# Fitting a minibinder to biotin carboxyl carrier protein

The target is the biotin carboxyl carrier protein of acetyl-CoA carboxylase from Alphaproteobacteria, the subunit that ferries biotin between the enzyme's active sites.

Its binding site centers on a strand running from T125 to P130, bordered by loops that carry P88, M89, K113, T132 and F150. An 85-residue minibinder meets this surface with two helices. Every structure and binding outcome here is computed rather than measured.

Target sequence: MAKKPLDEIEIIRELSAIINEESLHEIEIEKEGTRIRVQNQSSHINNIAQAQLQPTIIPNNPHSNQDTETVPEINKSETSPKKFVKSPMVGTCYLSPEPGSKPFIQVGSKINKGDPIIIIEAMKTFNTIPSTESGTVKNILVSDGQPIEFGEDIIEVE

Starting binder: TNYNLSPALREAIEDMQQFLEVNLDLRFRRGVSEREMRAEMDANVEQEWRQLEREGLAPGFTRAEHLQLFDEFFRRWLAEARARQ

A model of the two together, with the target as the first chain:
Amino acid sequence: MAKKPLDEIEIIRELSAIINEESLHEIEIEKEGTRIRVQNQSSHINNIAQAQLQPTIIPNNPHSNQDTETVPEINKSETSPKKFVKSPMVGTCYLSPEPGSKPFIQVGSKINKGDPIIIIEAMKTFNTIPSTESGTVKNILVSDGQPIEFGEDIIEVE
Amino acid sequence: TNYNLSPALREAIEDMQQFLEVNLDLRFRRGVSEREMRAEMDANVEQEWRQLEREGLAPGFTRAEHLQLFDEFFRRWLAEARARQ
Repeated sequence: MAKKPLDEIEIIRELSAIINEESLHEIEIEKEGTRIRVQNQSSHINNIAQAQLQPTIIPNNPHSNQDTETVPEINKSETSPKKFVKSPMVGTCYLSPEPGSKPFIQVGSKINKGDPIIIIEAMKTFNTIPSTESGTVKNILVSDGQPIEFGEDIIEVE
Repeated sequence: TNYNLSPALREAIEDMQQFLEVNLDLRFRRGVSEREMRAEMDANVEQEWRQLEREGLAPGFTRAEHLQLFDEFFRRWLAEARARQ
């Protein structure tokens, strides 16, 4: 009994499951003049909700949580260097080692490379994230329970 | 084994190794089996490889070399962890 104008949703669901299960970054199919592309990037709102979509053929990261921090002026000011610790994995972040515990860090904390800064949970596994930078925490760019992507900025260090 | 790594690739690998060392140490102290620890590392290493490949950060470096680098890392880490017992 093949029919159904709603099969596109089933296809999208299956592709999304495949991306997540196989750790793929992108999958695209073309079916009868319809192109369906699914990318492994979560739609998360850590800054501003984006309401308009302009599909352009480029790496589509409208959540420029990292792209805006890589502007050249960061390199221009040596008296205020911009160092970021980036996530080494995808998952859900937590600022404390246990619910109700004090956070690993806060703005103004002095940290060394290797110090724990957050937890990331993925697939029922909790991972301690060490800082890749030494210095003073200038800004914390993530919140408890926030989904986080590979390479996303976690903290700014000075 | 010596690998010819660009500075960006070297940094990414060193950052992953630091992350792995922290979490492998925690698992080891909790008595997680070698097999489970290896499987957890392999999943993270594969995800890193996919990202490096997507970003074009590993020109001239192969997936097989990336896997071998982390196999050698795991063996060294495990030997050191056991020596600290």

Each step is compared with the working design, the best variant so far. Residues belong to the binder unless marked as the target's.

## The central strand and its borders

Step 1 pairs F19H with R54T. F19, on helix 1, nestles among target P88, M89, N127, I129 and P130, while R54, on helix 2, has no lasting contact. Is the variant likely to gain or lose affinity?

Result: It is predicted to lose a great deal, and it has no reliable bound position. Smaller, more polar histidine may suit this largely hydrophobic patch poorly, though R54T could contribute.

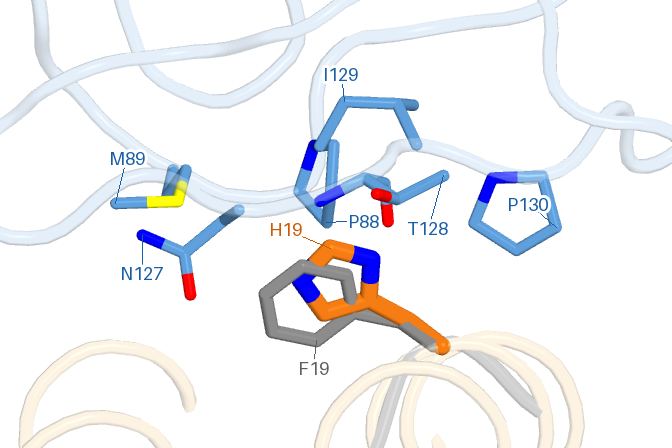
F19H by target P88, M89, I129 and P130, with the old side chain gray, the new one orange and target residues blue. The close-ups each come from a single predicted structure, whose polar contacts are dashed; only those that persist from model to model count as bonds in the text.

Step 2 combines R27D, Q47Y and R50S. R27 hydrogen-bonds to the backbone of target F126, Q47 rests on target F150, and R50 has no regular partner. What is the verdict?

Result: Strongly detrimental in the prediction, with the binder's placement uncertain. Aspartate cannot donate arginine's hydrogen bond, which is one possible cause among three changes.

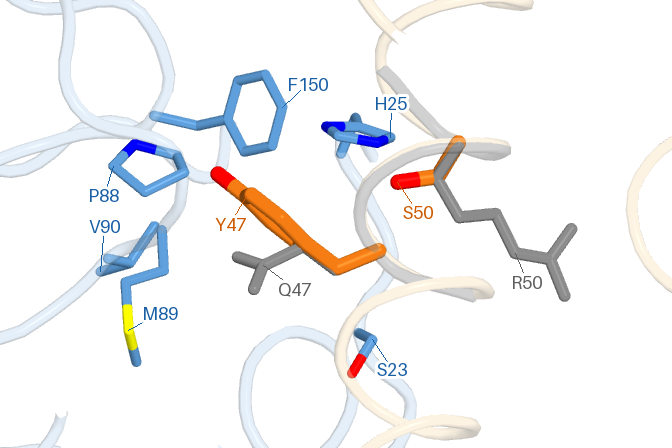
Q47Y and R50S, with target residues including M89, V90 and F150.

Step 3 makes F19Y, at the patch around target I129, and L26V, where leucine grazes target T128. Does the pair compromise binding?

Result: Yes, predicted binding suffers badly, and no convincing complex forms. Tyrosine's added hydroxyl may be costly to bury, and valine is less suited to a helix than leucine.

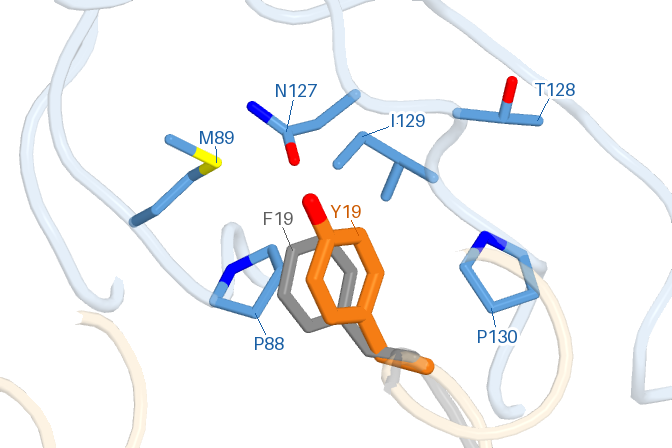
F19Y beside target P88, M89, N127 and I129.

## The rim of the interface

Step 4 is E40T, on helix 2, where glutamate just brushes target T125. Is affinity likely to rise or fall?

Result: It is expected to fall. T40 keeps no contact with the target, and the binder shifts. So faint an original contact does little to explain the loss.

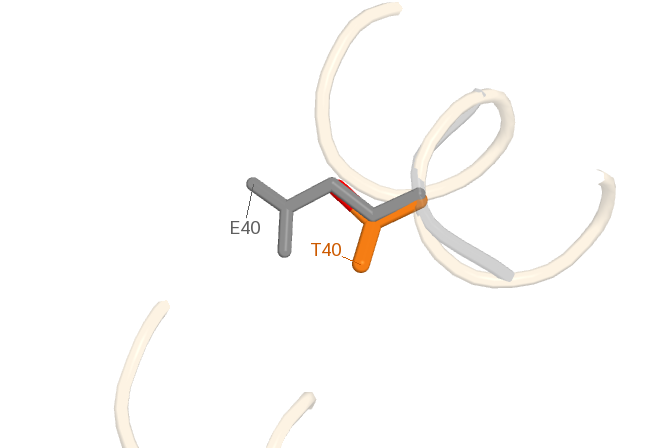
E40T, with no target residue near enough to show.

Step 5 joins Q18N with N44D. Q18 lies against target K113 and P130, while N44 only skims target M89. How does the pair fare?

Result: The modelled effect is severely detrimental, leaving no dependable pose. Asparagine may be too short at position 18, or aspartate may put an unwelcome charge near the target's methionine.

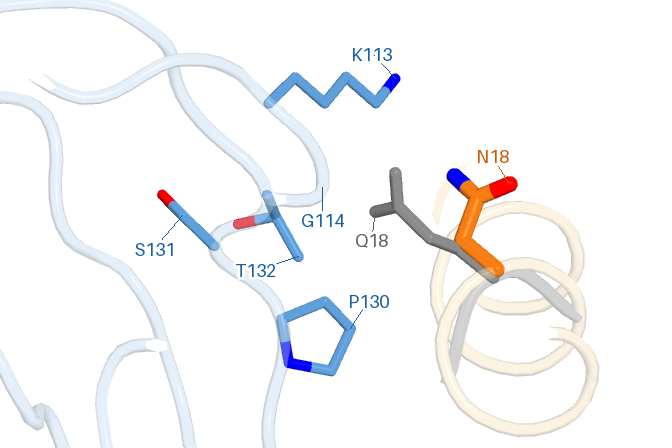
Q18N near target K113, G114, P130 and T132.

## The hydrophobic surfaces at target I129 and F150

Step 6 brings together F19L, L26R and R50K. F19 covers the patch around target I129, L26 lightly touches target T128, and R50 has no stable contact. Is binding compromised?

Result: Yes, heavily, according to the prediction, which cannot place the binder reliably. Leucine may fill less of the patch than phenylalanine, but its effect is not isolated.

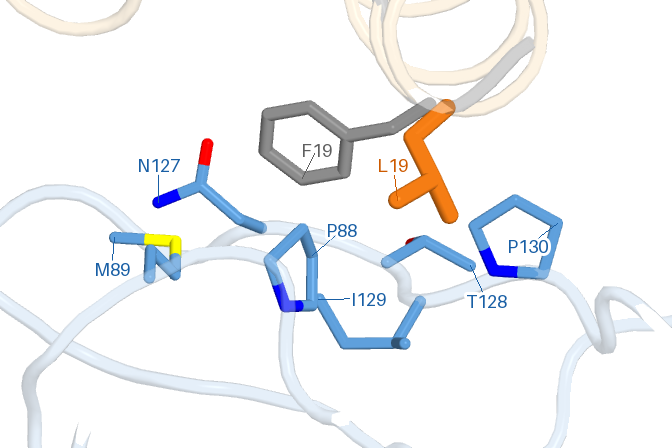
F19L among target P88, M89, I129 and P130.

Step 7 is E48F, replacing a helix 2 glutamate that leans on target F150. Should we expect more affinity or less?

Result: More affinity is predicted, and this variant replaces the start as the working design. The binder shifts, with F48 still against target F150. A nonpolar side chain probably suits that aromatic ring better than a carboxylate does.

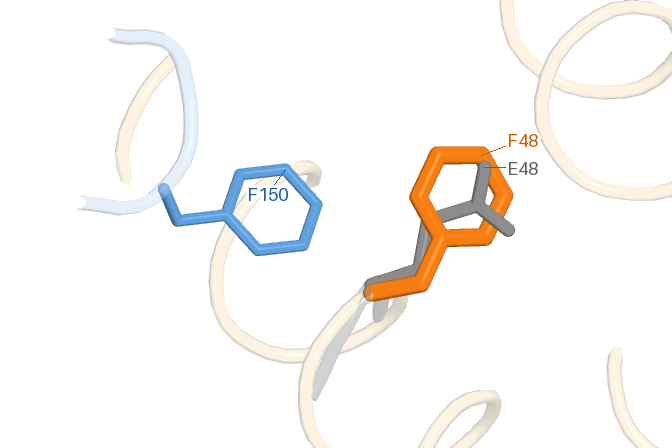
E48F next to target F150.

## The surface around target K113 and P130

Step 8 pairs T1S with Q18L. T1 has no consistent target contact, and Q18 now rests only on target P130. What is the verdict?

Result: Beneficial for predicted binding, so both substitutions carry forward. L18 touches target K113, G114, P130 and T132, although the binder shifts and D15 loses a salt bridge to target K113. Since S1 gains no contact, leucine's broader packing is the likelier explanation, though it is not tested alone.

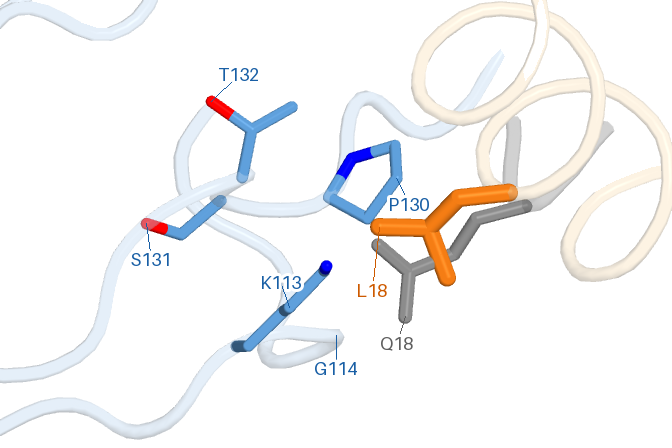
Q18L with target K113, G114, P130 and T132.

Step 9 is L18V, changing the leucine that spans target K113, G114, P130 and T132. Does it compromise binding?

Result: Yes, computed binding weakens, and L18 stays. V18 reaches only target P130, while a shift brings Q47 onto target F150. Both side chains are hydrophobic, so length and shape appear to matter here.

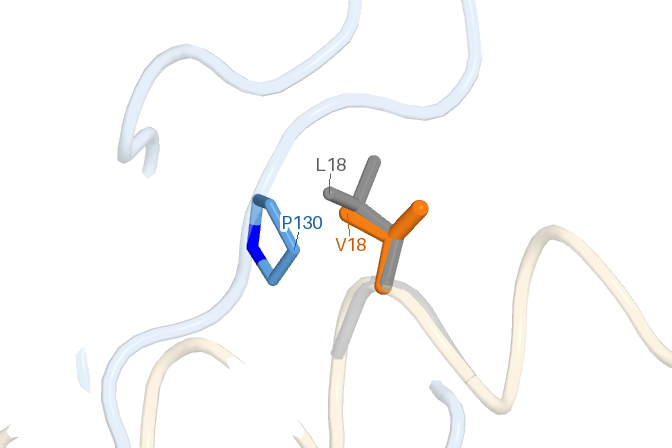
L18V beside target P130.

## Along the strand and out to the loops

Step 10 combines N23L and Q51F. N23 touches target N127 and hydrogen-bonds to the backbone of target T128, while Q51 sits on target F150. Is a gain or a loss of affinity more likely?

Result: A loss is predicted. In the shifted complex, F51 meets target F150 and G151, Q47 touches target F150, and R54 bonds to that residue's backbone. However, L23 only grazes target N127, F19 loses that same partner, and the backbone bonds from positions 23 and 27 disappear. The losses along the strand seem to outweigh the gains at the loop.

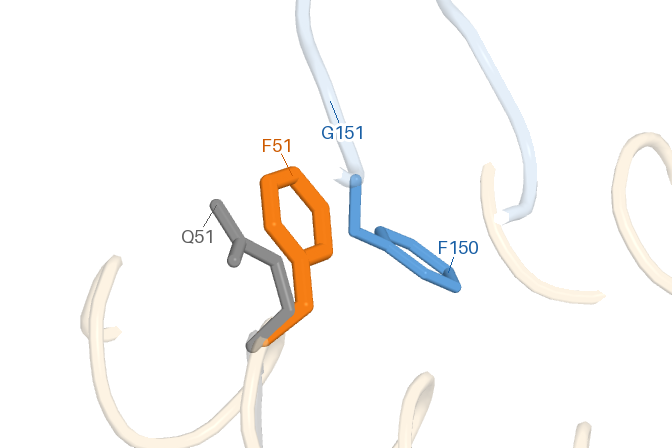
Q51F by target F150 and G151.

Step 11 is D15N, removing the charge from a residue that lies against target T132. What is the verdict?

Result: Neutral in the prediction, so the working design keeps D15. N15 holds the same contact despite a shift in pose, suggesting that the charge matters little here.

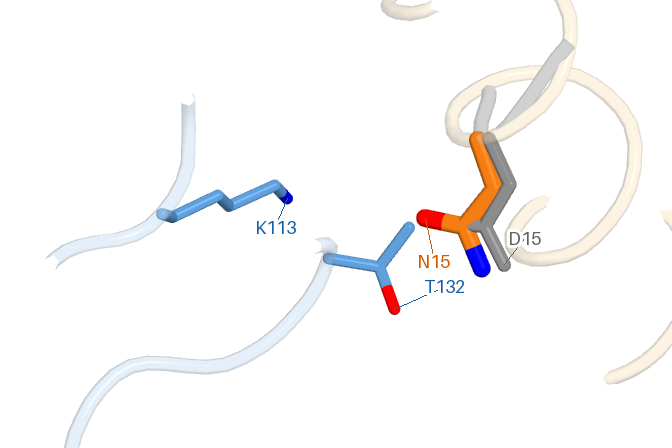
D15N near target K113 and T132.

Step 12 makes N23Q, L26K and Q51N. N23 bonds to the backbone of target T128, L26 brushes that threonine, and Q51 contacts target F150. Does this set compromise binding?

Result: Yes, modelled affinity drops. Q23 and N51 preserve the old contacts, and K26 skims target F126 and T128. As the binder moves, Q47 gains target F150 but R27 loses its bond to target F126, which may account for the decline.

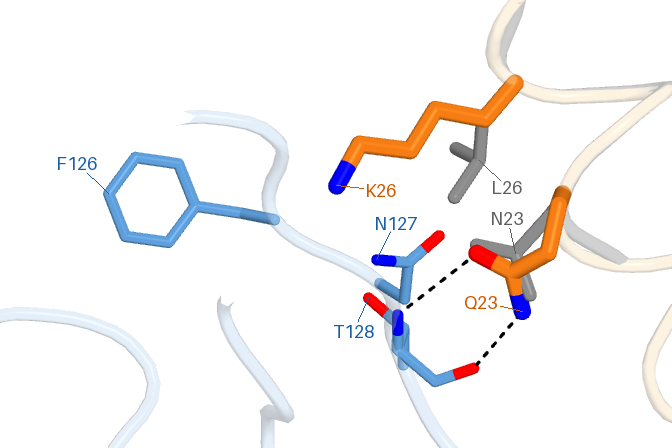
N23Q and L26K along target F126, N127 and T128.

Step 13 combines D15H, V22M and F48Y. D15 touches target T132, V22 sits over target T128 and P130, and F48 meets target F150. Is affinity likely to grow or shrink?

Result: It is expected to shrink sharply, with no trustworthy bound arrangement. Methionine may crowd the strand where valine fits, but any of the three substitutions could be responsible.

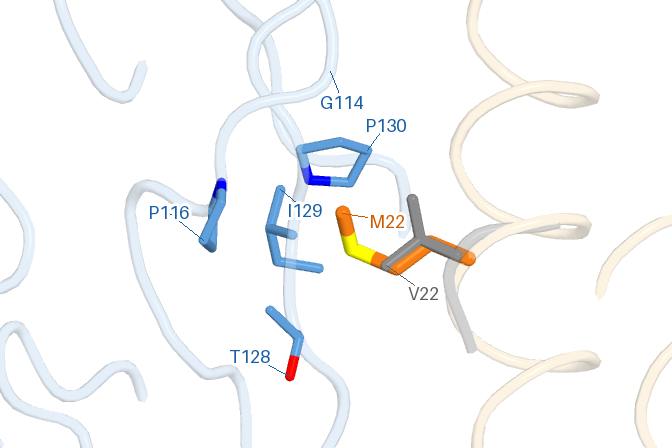
V22M near target T128, I129 and P130.

Step 14 pairs F19E with R27M. F19 occupies the patch around target I129, and R27 bonds to the backbone of target F126. How does this pair fare?

Result: Highly detrimental to predicted binding, and the binder finds no clear position. Plausibly both changes hurt, since glutamate brings charge to a nonpolar surface and methionine cannot supply arginine's hydrogen bond.

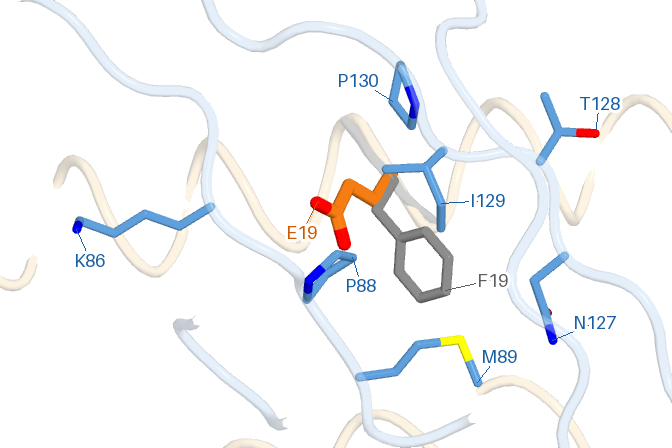
F19E with target K86, P88, M89, I129 and P130.

Step 15 makes L26Q, F48L and Q51Y. L26 just reaches target T128, while F48 and Q51 both rest on target F150. Is binding compromised?

Result: No, it is predicted to improve, and all three substitutions are kept. In a different pose, Q26 hydrogen-bonds to target T128, L48 stays on target F150, and Y51 covers target F150 and G151. Unlike in step 10, an aromatic residue arrives at position 51 with the strand's backbone bonds intact. That may explain the gain, though no single substitution can claim it.

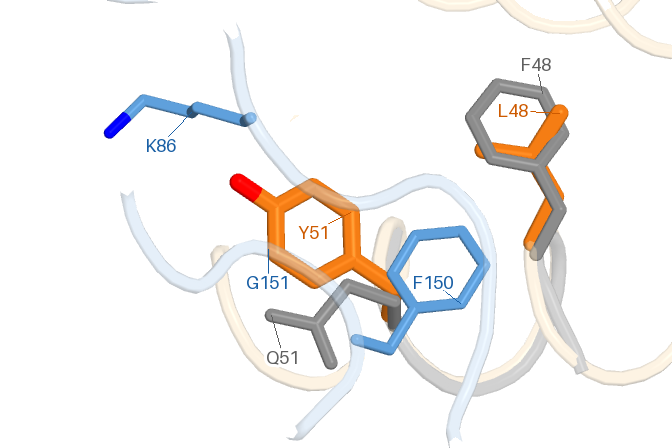
Q51Y and F48L with target K86, F150 and G151.

## The whole interface

The step 15 variant is the best overall, with far better predicted binding than the start. It differs from the start by T1S, Q18L, L26Q, E48L and Q51Y.

Final binder: SNYNLSPALREAIEDMQLFLEVNLDQRFRRGVSEREMRAEMDANVEQLWRYLEREGLAPGFTRAEHLQLFDEFFRRWLAEARARQ

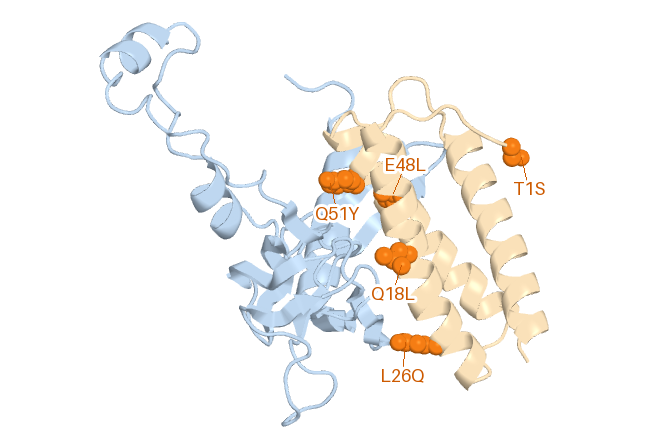
The final complex, with the target pale blue, the binder pale orange and side chains that differ from the start as orange spheres.

## What this target wants from a binder

On helix 1, the predictions favor phenylalanine at position 19 for the patch formed by target P88, M89, I129 and P130. Every variant replacing it fares far worse, although each also carries other changes. Beside it, leucine at 18 has the reach to span target K113 and P130, and compact V22 lies over the strand.

Along that strand, the favored side chains are polar: N23 and R27 hydrogen-bond to the backbone of target T128 and F126, and Q26 adds a bond to target T128. On helix 2, the predictions favor covering target F150 with hydrophobic surface, using phenylalanine at 48 or, in the best design, leucine at 48 with tyrosine at 51.

The same predictions argue against shortening position 18, putting glutamate at 48 or threonine at 40, and giving up the strand's backbone hydrogen bonds for extra packing elsewhere.